Mutating an antibody Fv against a thioesterase domain-containing protein

The target was a thioesterase domain-containing protein, of which the sequence here may be a single domain. The site lay across several of its β-strands and the adjoining loops, where a hydrophobic patch sat among charged side chains.

The target sequence was: MQIRTHLSIQRKWVGQALEVETDHFARASLVTTDAMVVDERGLVHGGFSFGLADYAAMLAVNHPNVVLTSVRVNFVHPVKVGDILLALARVVEKKENKRKVQVEIRVADHAVLEGEFYCVILEKHVFDIVGSSEN

The starting Fv was: VH: QVQLVQSGAEVKKPGASVKVSCKASGYTFTIDYIHWVRQAPGQGLEWMGYILPELDVAKYAQNFQDRVTMTRDTSISTAYMELSRLRSDDTAVYYCARPDNWKLKEKIKYYWGQGTTVTVSS VL: DIVMSQSPSSLSASVGDRVTITCKSSQSVKLPYSSKNLLAWYQQKPGKSPKLLIYWASNLASGVPDRFSGSGSGTDFTLTISSLQPEDFATYYCQQTDDPYTFGQGTKLEIK

Backbone model:
């Protein structure tokens, strides 16, 4: 697989790519650790599930200038330390430079996160666009 | 066609270890979890743990945590379960199982190995 | 661990009968913010590996005949076979897939 986006991302916090088909789908995983817990009972902060989901969605588009615009996410099951999160992201709508990506994260047989990620493929880096568009 | 083929029956003495293999064909071995489940004679099913082969990371049921190791060799698409310090109540059929390639909004299907009988007797 | 209790332990029935098997969990297996219940049903014939019938309490697995159905929520679940066929002789297990994974003790279904 050839990853073309998010090349500087920290895998220990957002996960590792397992399979990528550009503009189609991606699989990614995250092993949850003690650094991710919110309490002494081992509950993992939802931001790590979200970070994995977003990473998987961006990998499914796999464009160097992809940016996230909006998200609808449900956290459907708690995550506990030691859980191995597996994400599947699939591009379900394509409209010009816009993409809708469906994401599900599961621990083995049950979902922990479900969501829709809305992305735009820009012509150039977002910092080059934002700086130029208001003059 | 997805198939899971397990190693043959084993007879062990108490205190020994056993390593059961599960060879996969007909799918991408590394993408999804492989579970291990056992069944003692005349008893129900007992989940032992799973491995995610791509990362070589496993999660074990608590009552097996200190005796079980799950590993894999991705070059031959094979998962392994090793159970140490065997006791007579470890006599069981040991199964590997995995879901079909997971896709959003499709029905779930599981593939099971044929089972490996492990007998622990003095 | 979540304990799963099945009822009855064994059951005799004739071809064509409607069969009902129940499963109770020691605590709820319903997802807190979803309609999904983390409960599966398996069929196992003598000398064979288990076969998934139902997942998430009521969803038929791929390739399973629609005479099988699942219902229930929270702690109380039911597997129903609407018209028993000769090939349905088996032991049936419920399984919770919440934490970590536990099976019921099984229900053996025999033909009269």
């Amino acid at each position: 697989m050839q990853i073309r986006t998010h090349l500087s991302i920290q895998r220990k916090w957002v996960g590792q790519a397992l399979e990528v088909e550009t503009d189609h789908f991606a699989r990614a995983s995250l092993v949850t650790t003690d650094a991710m817990v919110v309490d002494e009972r081992g509950l993992v902060h939802g931001g790590f599930s979200f970070g994995l989901a977003d990473y998987a969605a961006m990998l499914a588009v796999n464009h160097p200038n992809v940016v996230l615009t909006s998200v609808r996410v449900n956290f459907v099951h708690p995550v506990k330390v030691g859980d191995i999160l597996l994400a599947l992201a699939r591009v379900v709508e394509k409209k010009e430079n816009k993409r809708k990506v469906q994401v599900e994260i599961r621990v083995a047989d049950h979902a922990v996160l479900e969501g829709e990620f809305y992305c735009v493929i820009l012509e150039k880096h977002v910092f080059d666009i934002v700086g130029s568009s208001e003059n | 066609q997805v198939q899971l083929v397990q190693s043959g029956a084993e007879v062990k003495k108490p205190g020994a270890s056993v390593k059961v293999s599960c060879k996969a064909s007909g799918y991408t071995f590394t993408i999804d979890y492989i579970h291990w489940v056992r069944q003692a004679p005349g008893q129900g099913l007992e989940w032992m743990g799973y491995i995610l082969p791509e990362l070589d990371v496993a999660k074990y049921a608590q009552n097996f945590q200190d005796r079980v190791t799950m590993t894999r060799d991705t070059s031959i698409s094979t998962a392994y379960m090793e159970l140490s310090r065997l006791r007579s109540d470890d006599t069981a059929v040991y199964y590997c199982a995995r879901p079909d390639n997971w896709k959003l909004k499709e029905k779930i299907k599981y593939y099971w190995g044929q089972g490996t009988t492990v007998t622990v007797s003095s | 661990d979540i304990v799963m209790s099945q009822s009855p332990s064994s059951l005799s029935a004739s071809v064509g009968d409607r069969v009902t098997i129940t499963c109770k969990s020691s605590q709820s297996v319903k997802l807190p913010y979803s309609s999904k219940n983390l409960l599966a049903w398996y069929q196992q014939k003598p000398g064979k590996s288990p076969k998934l019938l139902i997942y998430w309490a009521s969803n038929l697995a791929s390739g399973v005949p629609d005479r099988f159905s699942g219902s229930g929520s929270g702690t109380d679940f039911t597997l129903t076979i609407s018209s028993l066929q000769p090939e349905d002789f088996a032991t049936y297990y419920c399984q919770q897939t919440d934490d970590p994974y536990t099976f019921g003790q099984g229900t053996k279904l025999e033909i009269k």

Binder residues carry H: or L: for the heavy or light chain, target residues have no prefix, and numbering runs sequentially along each chain. All structures and outcomes were computed, and none was measured by experiment.

At the start, H:Y33 and CDR-H2 gathered around I84, while H:W102 of CDR-H3 lay across L86, A87, L88, E104 and R106. The light chain covered the loop around H77 and reached D109, H110 and E114. Each round mutated the best design so far, called the parent.

Under H:I31E, in round 1, the predicted affinity moved upward. In CDR-H1, the isoleucine had rested against R27, whereas the glutamate sat near the like-charged E19, which hardly explained a gain. The benefit may have come from adjustments nearby: H:E54 formed a salt bridge with R27, and H:Y33 gained contact with V107 and a hydrogen bond to the R106 backbone, although H:L104 left L88. This variant became the parent.

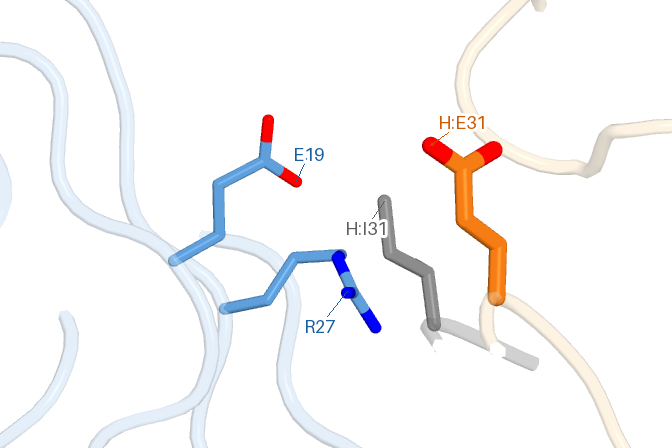
H:I31E beside E19 and R27, with the old side chain in gray, the new one in orange and target residues in blue. Dashes in these pictures mark polar contacts in a single prediction; the text goes by what most predictions agree on, which may be fewer bonds.

For binding to the target, H:Y50A in round 2 was predicted to be very harmful. This CDR-H2 tyrosine had lain against I84 and A108 and hydrogen-bonded to the I84 backbone. The variant could not be placed reliably on the target, probably because a methyl group could replace neither the ring's surface nor its hydroxyl.

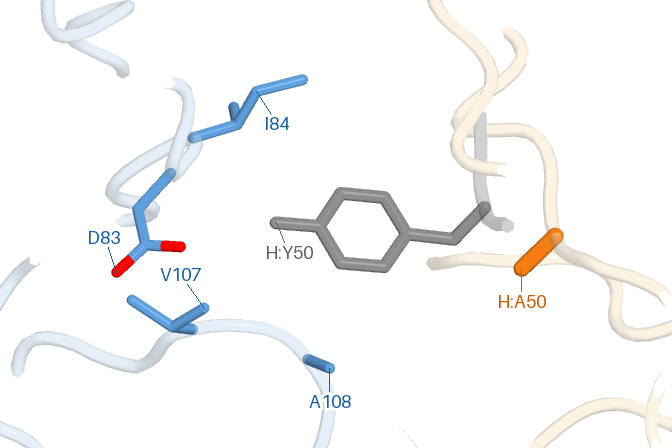
H:Y50A with D83, I84, V107 and A108.

In round 3 the binder was altered by H:N101Y + H:I108V, and its modelled grip on the target tightened. Neither CDR-H3 position had made a consistent contact. H:Y101 now leaned on D109, while H:V108 still made none. H:H35 also gained a hydrogen bond to D109, and the backbones of H:E31 and H:K103 bonded to R27 and E104, respectively. The tyrosine's greater reach was the likelier cause, but the mutations were not separated. Both were carried forward.

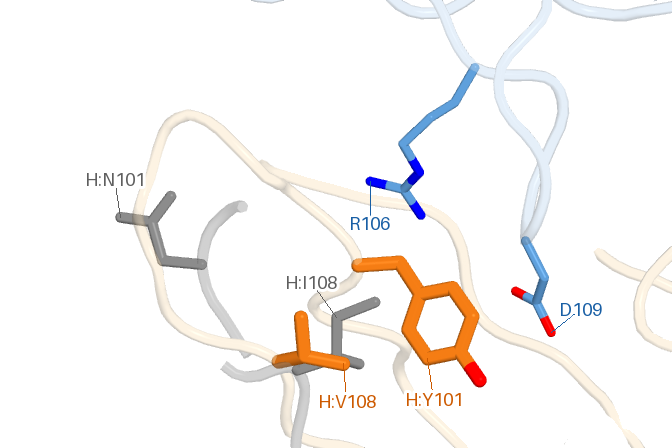
H:N101Y + H:I108V with R106 and D109, the old binder superposed on the new pose.

Under the H:E54Y variant of round 4, interaction with the target was predicted to be disfavoured. The CDR-H2 glutamate had touched L18; the tyrosine kept that contact, added Q16 and hydrogen-bonded to the A17 backbone. Around R27, H:E31 traded its backbone hydrogen bond for a salt bridge, and the positive H:K105 came close, as H:K59 did to K80. Removing an acid may have cost more electrostatically than the ring recovered.

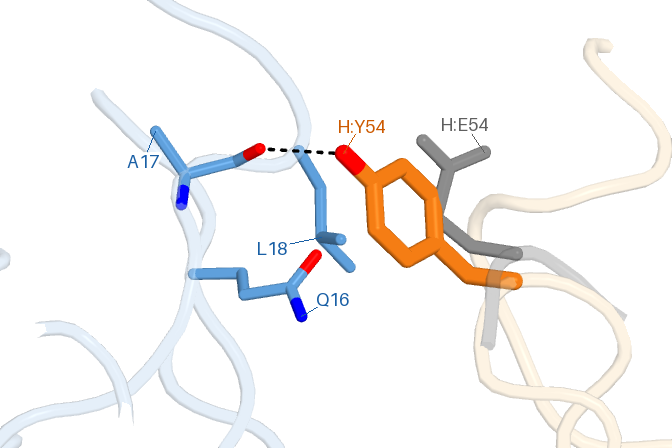
H:E54Y beside Q16, A17 and L18.

Round 5 brought H:Y33N + L:L38Y, by the model's reckoning a far weaker binder than the parent. H:Y33 had nestled among I84, L86, V107 and A108, hydrogen-bonding to the backbone at I84, L86, R106 and A108, while L:L38 in CDR-L1 had touched H110. No trustworthy binding arrangement emerged. Asparagine was probably too small to fill the tyrosine's place, though crowding by L:Y38 could also have contributed.

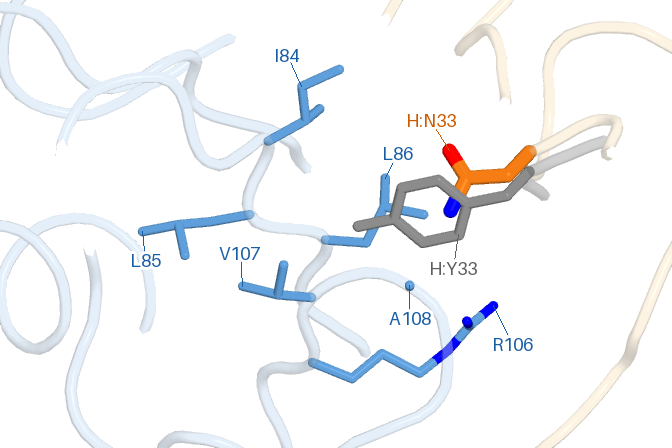
H:Y33N amid I84, L86, R106, V107 and A108.

The computed outcome of H:Y33R + H:L104Q, in round 6, was a large loss of binding. Besides the same tyrosine, this removed a CDR-H3 leucine that had lain along L88, Q102, V103 and E104. Again the complex could not be modelled with confidence. Arginine offered length without a ring, and glutamine brought polarity to a partly hydrophobic surface, so either might have been responsible.

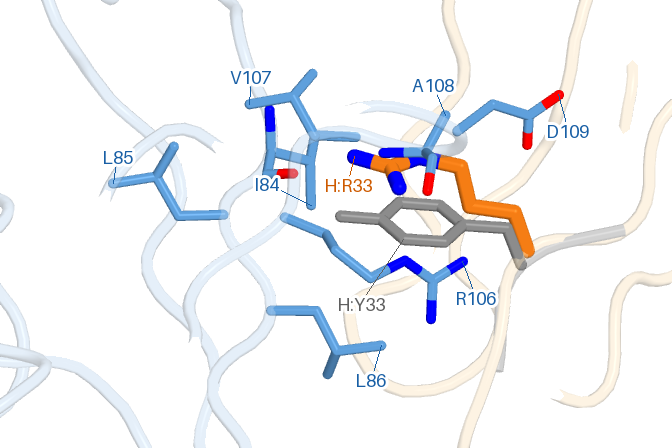
H:Y33R with I84, L86, R106, A108 and D109, the variant superposed on the earlier design's pose.

Under L:Y33F + L:L38I, in round 7, the predicted affinity hardly moved. Within CDR-L1, phenylalanine only grazed F75, as tyrosine had, and isoleucine preserved the contact with H110. Apparently neither the hydroxyl nor the exact branching mattered much here. The parent was retained.

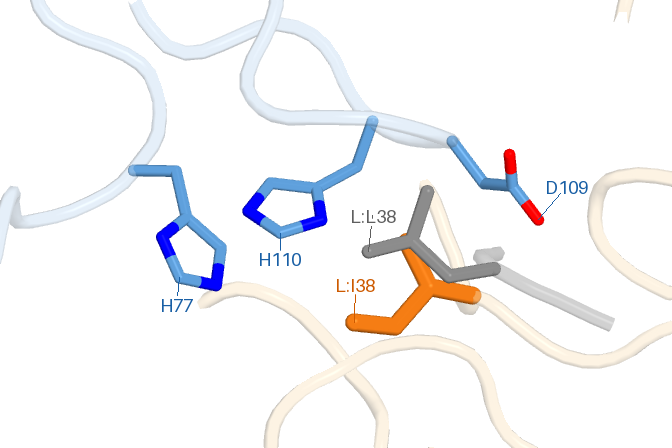
L:L38I near H77, D109 and H110.

In round 8, H:V57A + L:K36R was predicted to be beneficial for binding. In CDR-H2, alanine gave up the valine's contact with V31 but kept I84; in CDR-L1, arginine preserved the lysine's salt bridge with E114. Meanwhile H:L55 settled against S29 and H:H35 against D109. The smaller side chain may have let its loop seat better, or the guanidinium may have paired better with the carboxylate. The pair entered the parent together, with their shares unresolved.

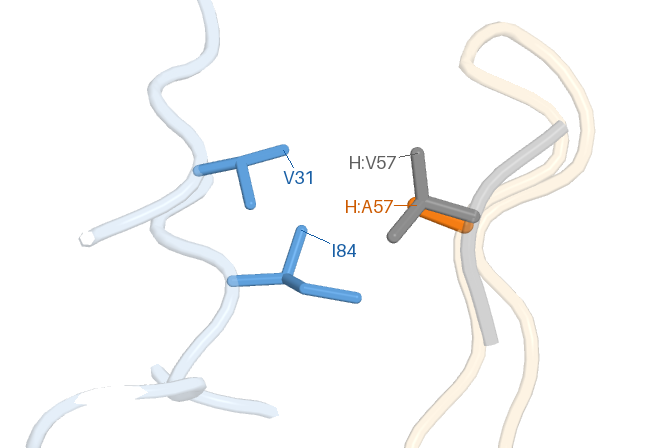
H:V57A beside V31 and I84.

Round 9 altered the binder by H:D32S + L:D98E, and its modelled grip loosened greatly. H:D32 in CDR-H1 had formed a salt bridge with R106, which serine scarcely reached. In CDR-L3, glutamate kept the aspartate's hydrogen bond and packing with H77. H:Y33 lost its packing against R106, H:H35 its packing against D109 and H:E31 its bond to R27, although H:P99 and L:T97 gained contacts around D109. The missing charge pair was a plausible cause, but the longer light-chain acid could not be cleared.

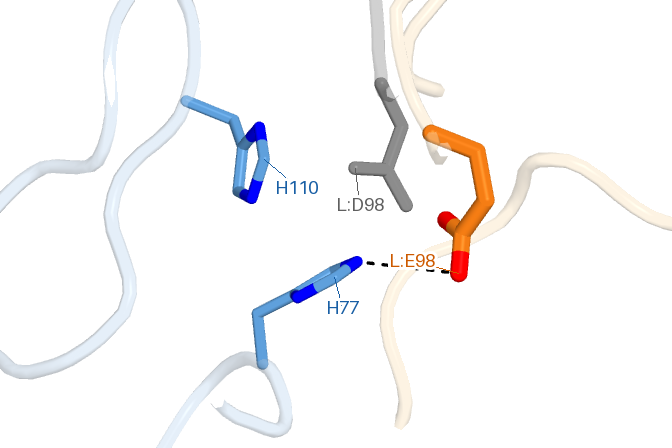
L:D98E with H77 and H110.

With H:D32Y + H:W102S in round 10, interaction with the target was expected to be strongly disfavoured. The pair removed both the acid that bridged to R106 and the indole that spread from R106 and E104 across to L86, A87 and L88. No convincing complex was found, so I could only infer that losing charge pairing and broad packing together was too much.

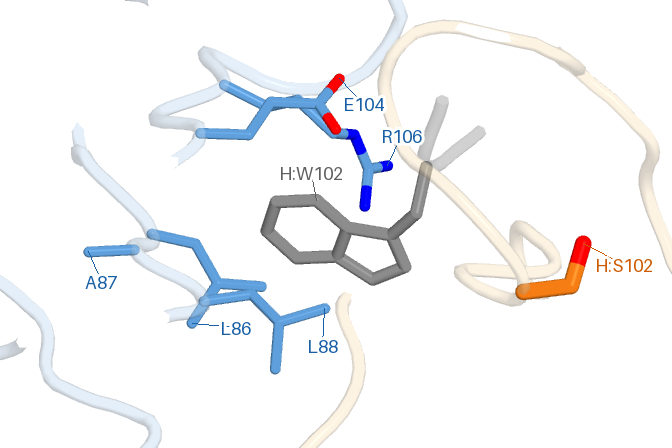
H:W102S with L86, A87, L88, E104 and R106, the variant superposed on the earlier design's pose.

By the model's reckoning, the L:S34D variant of round 11 was about as good a binder as the parent. The CDR-L1 serine had only brushed V76. Aspartate made firmer contact there but approached the negative E114, while the H:Y101 backbone gained a hydrogen bond to R106. The gains and the repulsion may have cancelled, and the mutation was not kept.

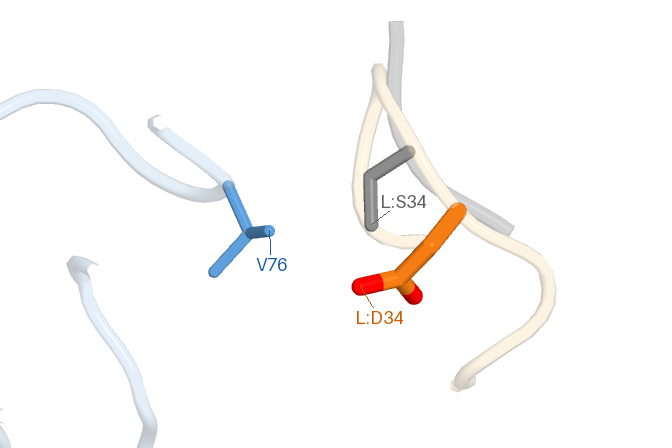
L:S34D beside V76.

In round 12, the predicted outcome of H:Y101R + H:K105Y was a loss of binding. H:Y101 had rested on R106 and D109; arginine instead paired with E19, close to the positive R27. H:K105 had skimmed L88 and R90, whereas its replacement lay against E104 and E114 and bonded to E104 through its backbone. However, H:H35 let go of D109 and H:Y33 lost its bond to the A108 backbone. The new contacts seemed a poor exchange for the heavy chain's hold on that loop.

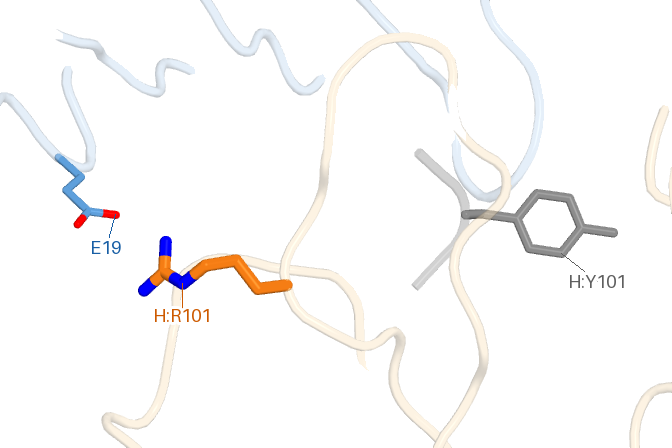
H:Y101R with E19, the old binder superposed on the new pose.

Under H:P99V + H:Y110Q, in round 13, the computed affinity moved downward. Replacing the CDR-H3 proline, which had been only marginally in contact, allowed a backbone hydrogen bond to R106. But glutamine reproduced neither the hydrogen bond nor the packing of H:Y110 with D109, and H:H35 lost its packing there too. Although L:T97 moved in, this again suggested that D109 was better served by the heavy chain's rings.

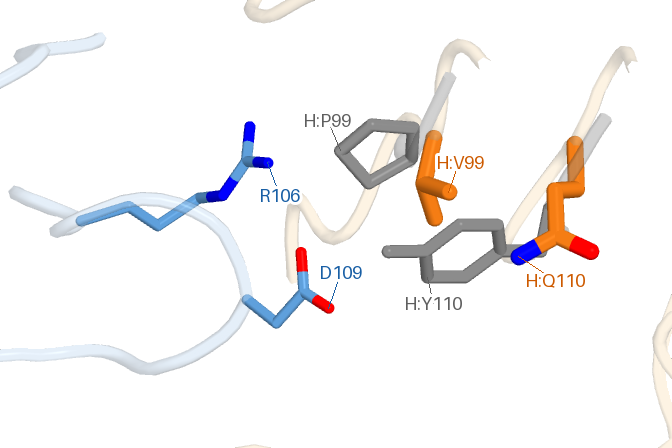
H:P99V + H:Y110Q with R106 and D109.

For binding to the target, H:E54Y + H:Y101D in round 14 was predicted to be harmful. H:Y54 again added Q16 to the L18 contact, while H:D101 made no lasting contact and H:H35 disengaged from D109. An acid was probably a poor substitute for a ring beside D109, but H:E54Y had already done worse alone, so the aspartate's own cost was uncertain.

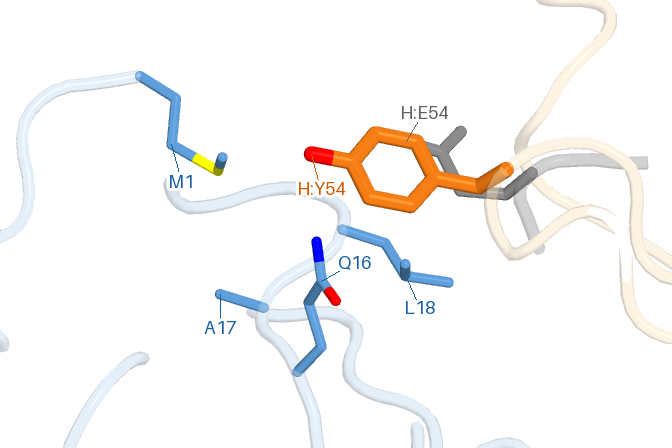
H:E54Y with M1, Q16, A17 and L18.

The binder was altered by H:L55Q + H:W102M in round 15, and its predicted grip loosened. The CDR-H2 glutamine kept the leucine's contact with S29 and added hydrogen bonds to that residue's side chain and backbone. Methionine, however, held none of the tryptophan's contacts, and H:H35 left D109 as H:Y101 bonded to it. A slender, flexible side chain apparently could not stand in for the flat indole, though the glutamine's effect was not isolated.

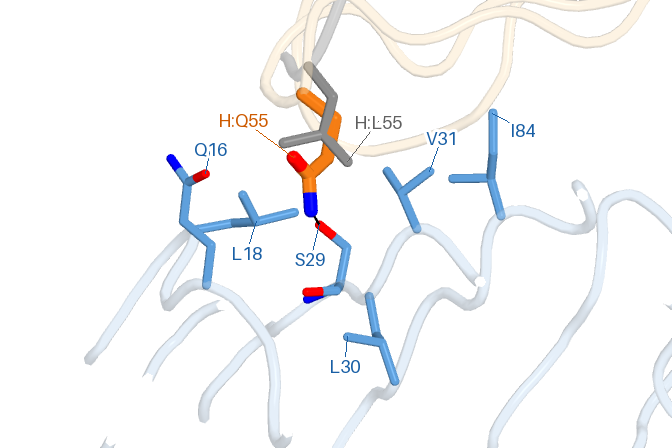
H:L55Q among Q16, L18, S29, V31 and I84.

Under the H:E54I variant of round 16, the modelled interaction was strongly disfavoured. Isoleucine touched L18 just as glutamate had, so the local contacts did not explain the drop. Elsewhere, packing was lost between H:Y33 and R106, H:H35 and D109, and H:L55 and S29. Since tyrosine had also fared worse here, the negative charge may have mattered, even though the parent no longer showed the H:E54 salt bridge with R27.

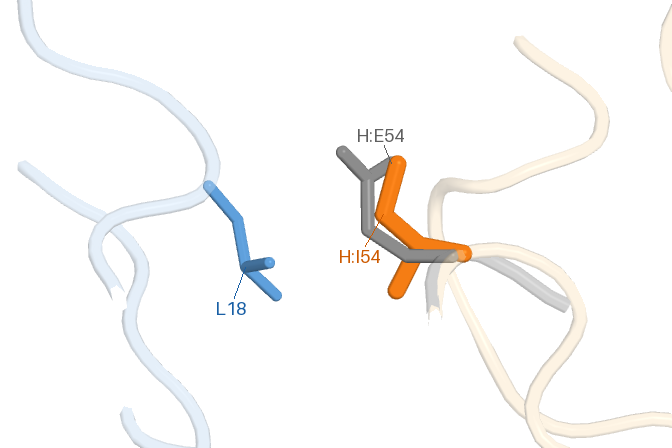
H:E54I beside L18.

In round 17, H:L52I + L:D98E was, by the model's reckoning, a far weaker binder than the parent. The CDR-H2 isoleucine still met I84 and L86, and the glutamate kept the hydrogen bond to H77 but not the packing. H:Y33 lost its packing against I84 and R106 and its bond to the L86 backbone, so β-branching at H:52 may have nudged it aside. Yet L:D98E had also featured in the large loss of round 9 and remained equally suspect.

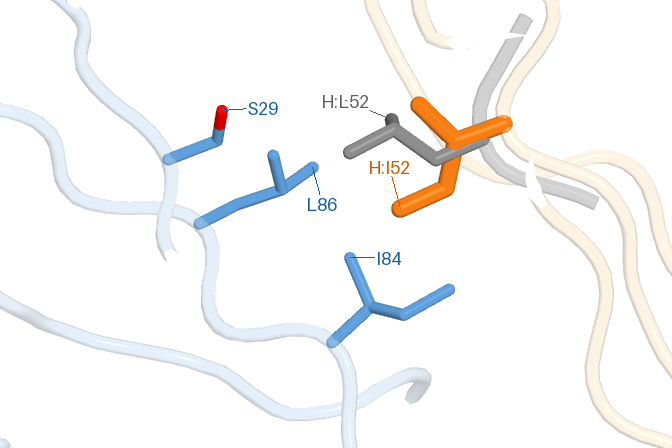
H:L52I with S29, I84 and L86.

The best design overall was the one from round 8, carrying H:I31E + H:V57A + H:N101Y + H:I108V + L:K36R. It was predicted to bind far better than the starting Fv, with moderate confidence in the modelled interface.

Its sequence was: VH: QVQLVQSGAEVKKPGASVKVSCKASGYTFTEDYIHWVRQAPGQGLEWMGYILPELDAAKYAQNFQDRVTMTRDTSISTAYMELSRLRSDDTAVYYCARPDYWKLKEKVKYYWGQGTTVTVSS VL: DIVMSQSPSSLSASVGDRVTITCKSSQSVKLPYSSRNLLAWYQQKPGKSPKLLIYWASNLASGVPDRFSGSGSGTDFTLTISSLQPEDFATYYCQQTDDPYTFGQGTKLEIK

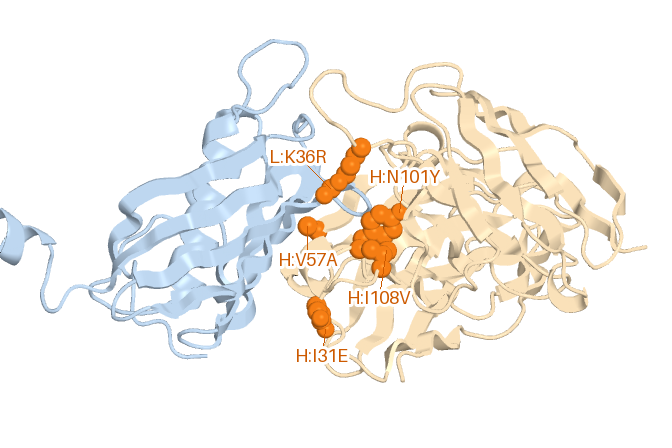
The whole final complex, with the target in pale blue, the binder in pale orange and the side chains that differ from the start as orange spheres.

Taken together, the predictions favoured an aromatic core on the heavy chain: tyrosines at H:33 and H:50 over I84 and A108, with H:Y33 bonding to the target backbone, and tryptophan at H:102 spanning L86, L88, E104 and R106. Leucines at H:52 and H:104 flanked that core, and H:H35, H:Y101 and H:Y110 surrounded D109 with rings capable of hydrogen bonding. Of these, only H:Y50 was tested alone. Around the core, the predictions favoured acids at H:31 and H:54, aspartate at H:32 facing R106, and a small H:57 together with arginine at L:36 facing E114.

The changes in CDR-L1 at L:33 and L:34, and isoleucine at L:38, were tolerated without predicted gain. The predictions argued against replacing the core aromatics or neutralising H:D32 or H:E54, and counselled caution even with the conservative H:L52I and L:D98E. Extra contacts at the edge of the site did not rescue variants that had weakened the heavy chain's hold around R106 and D109.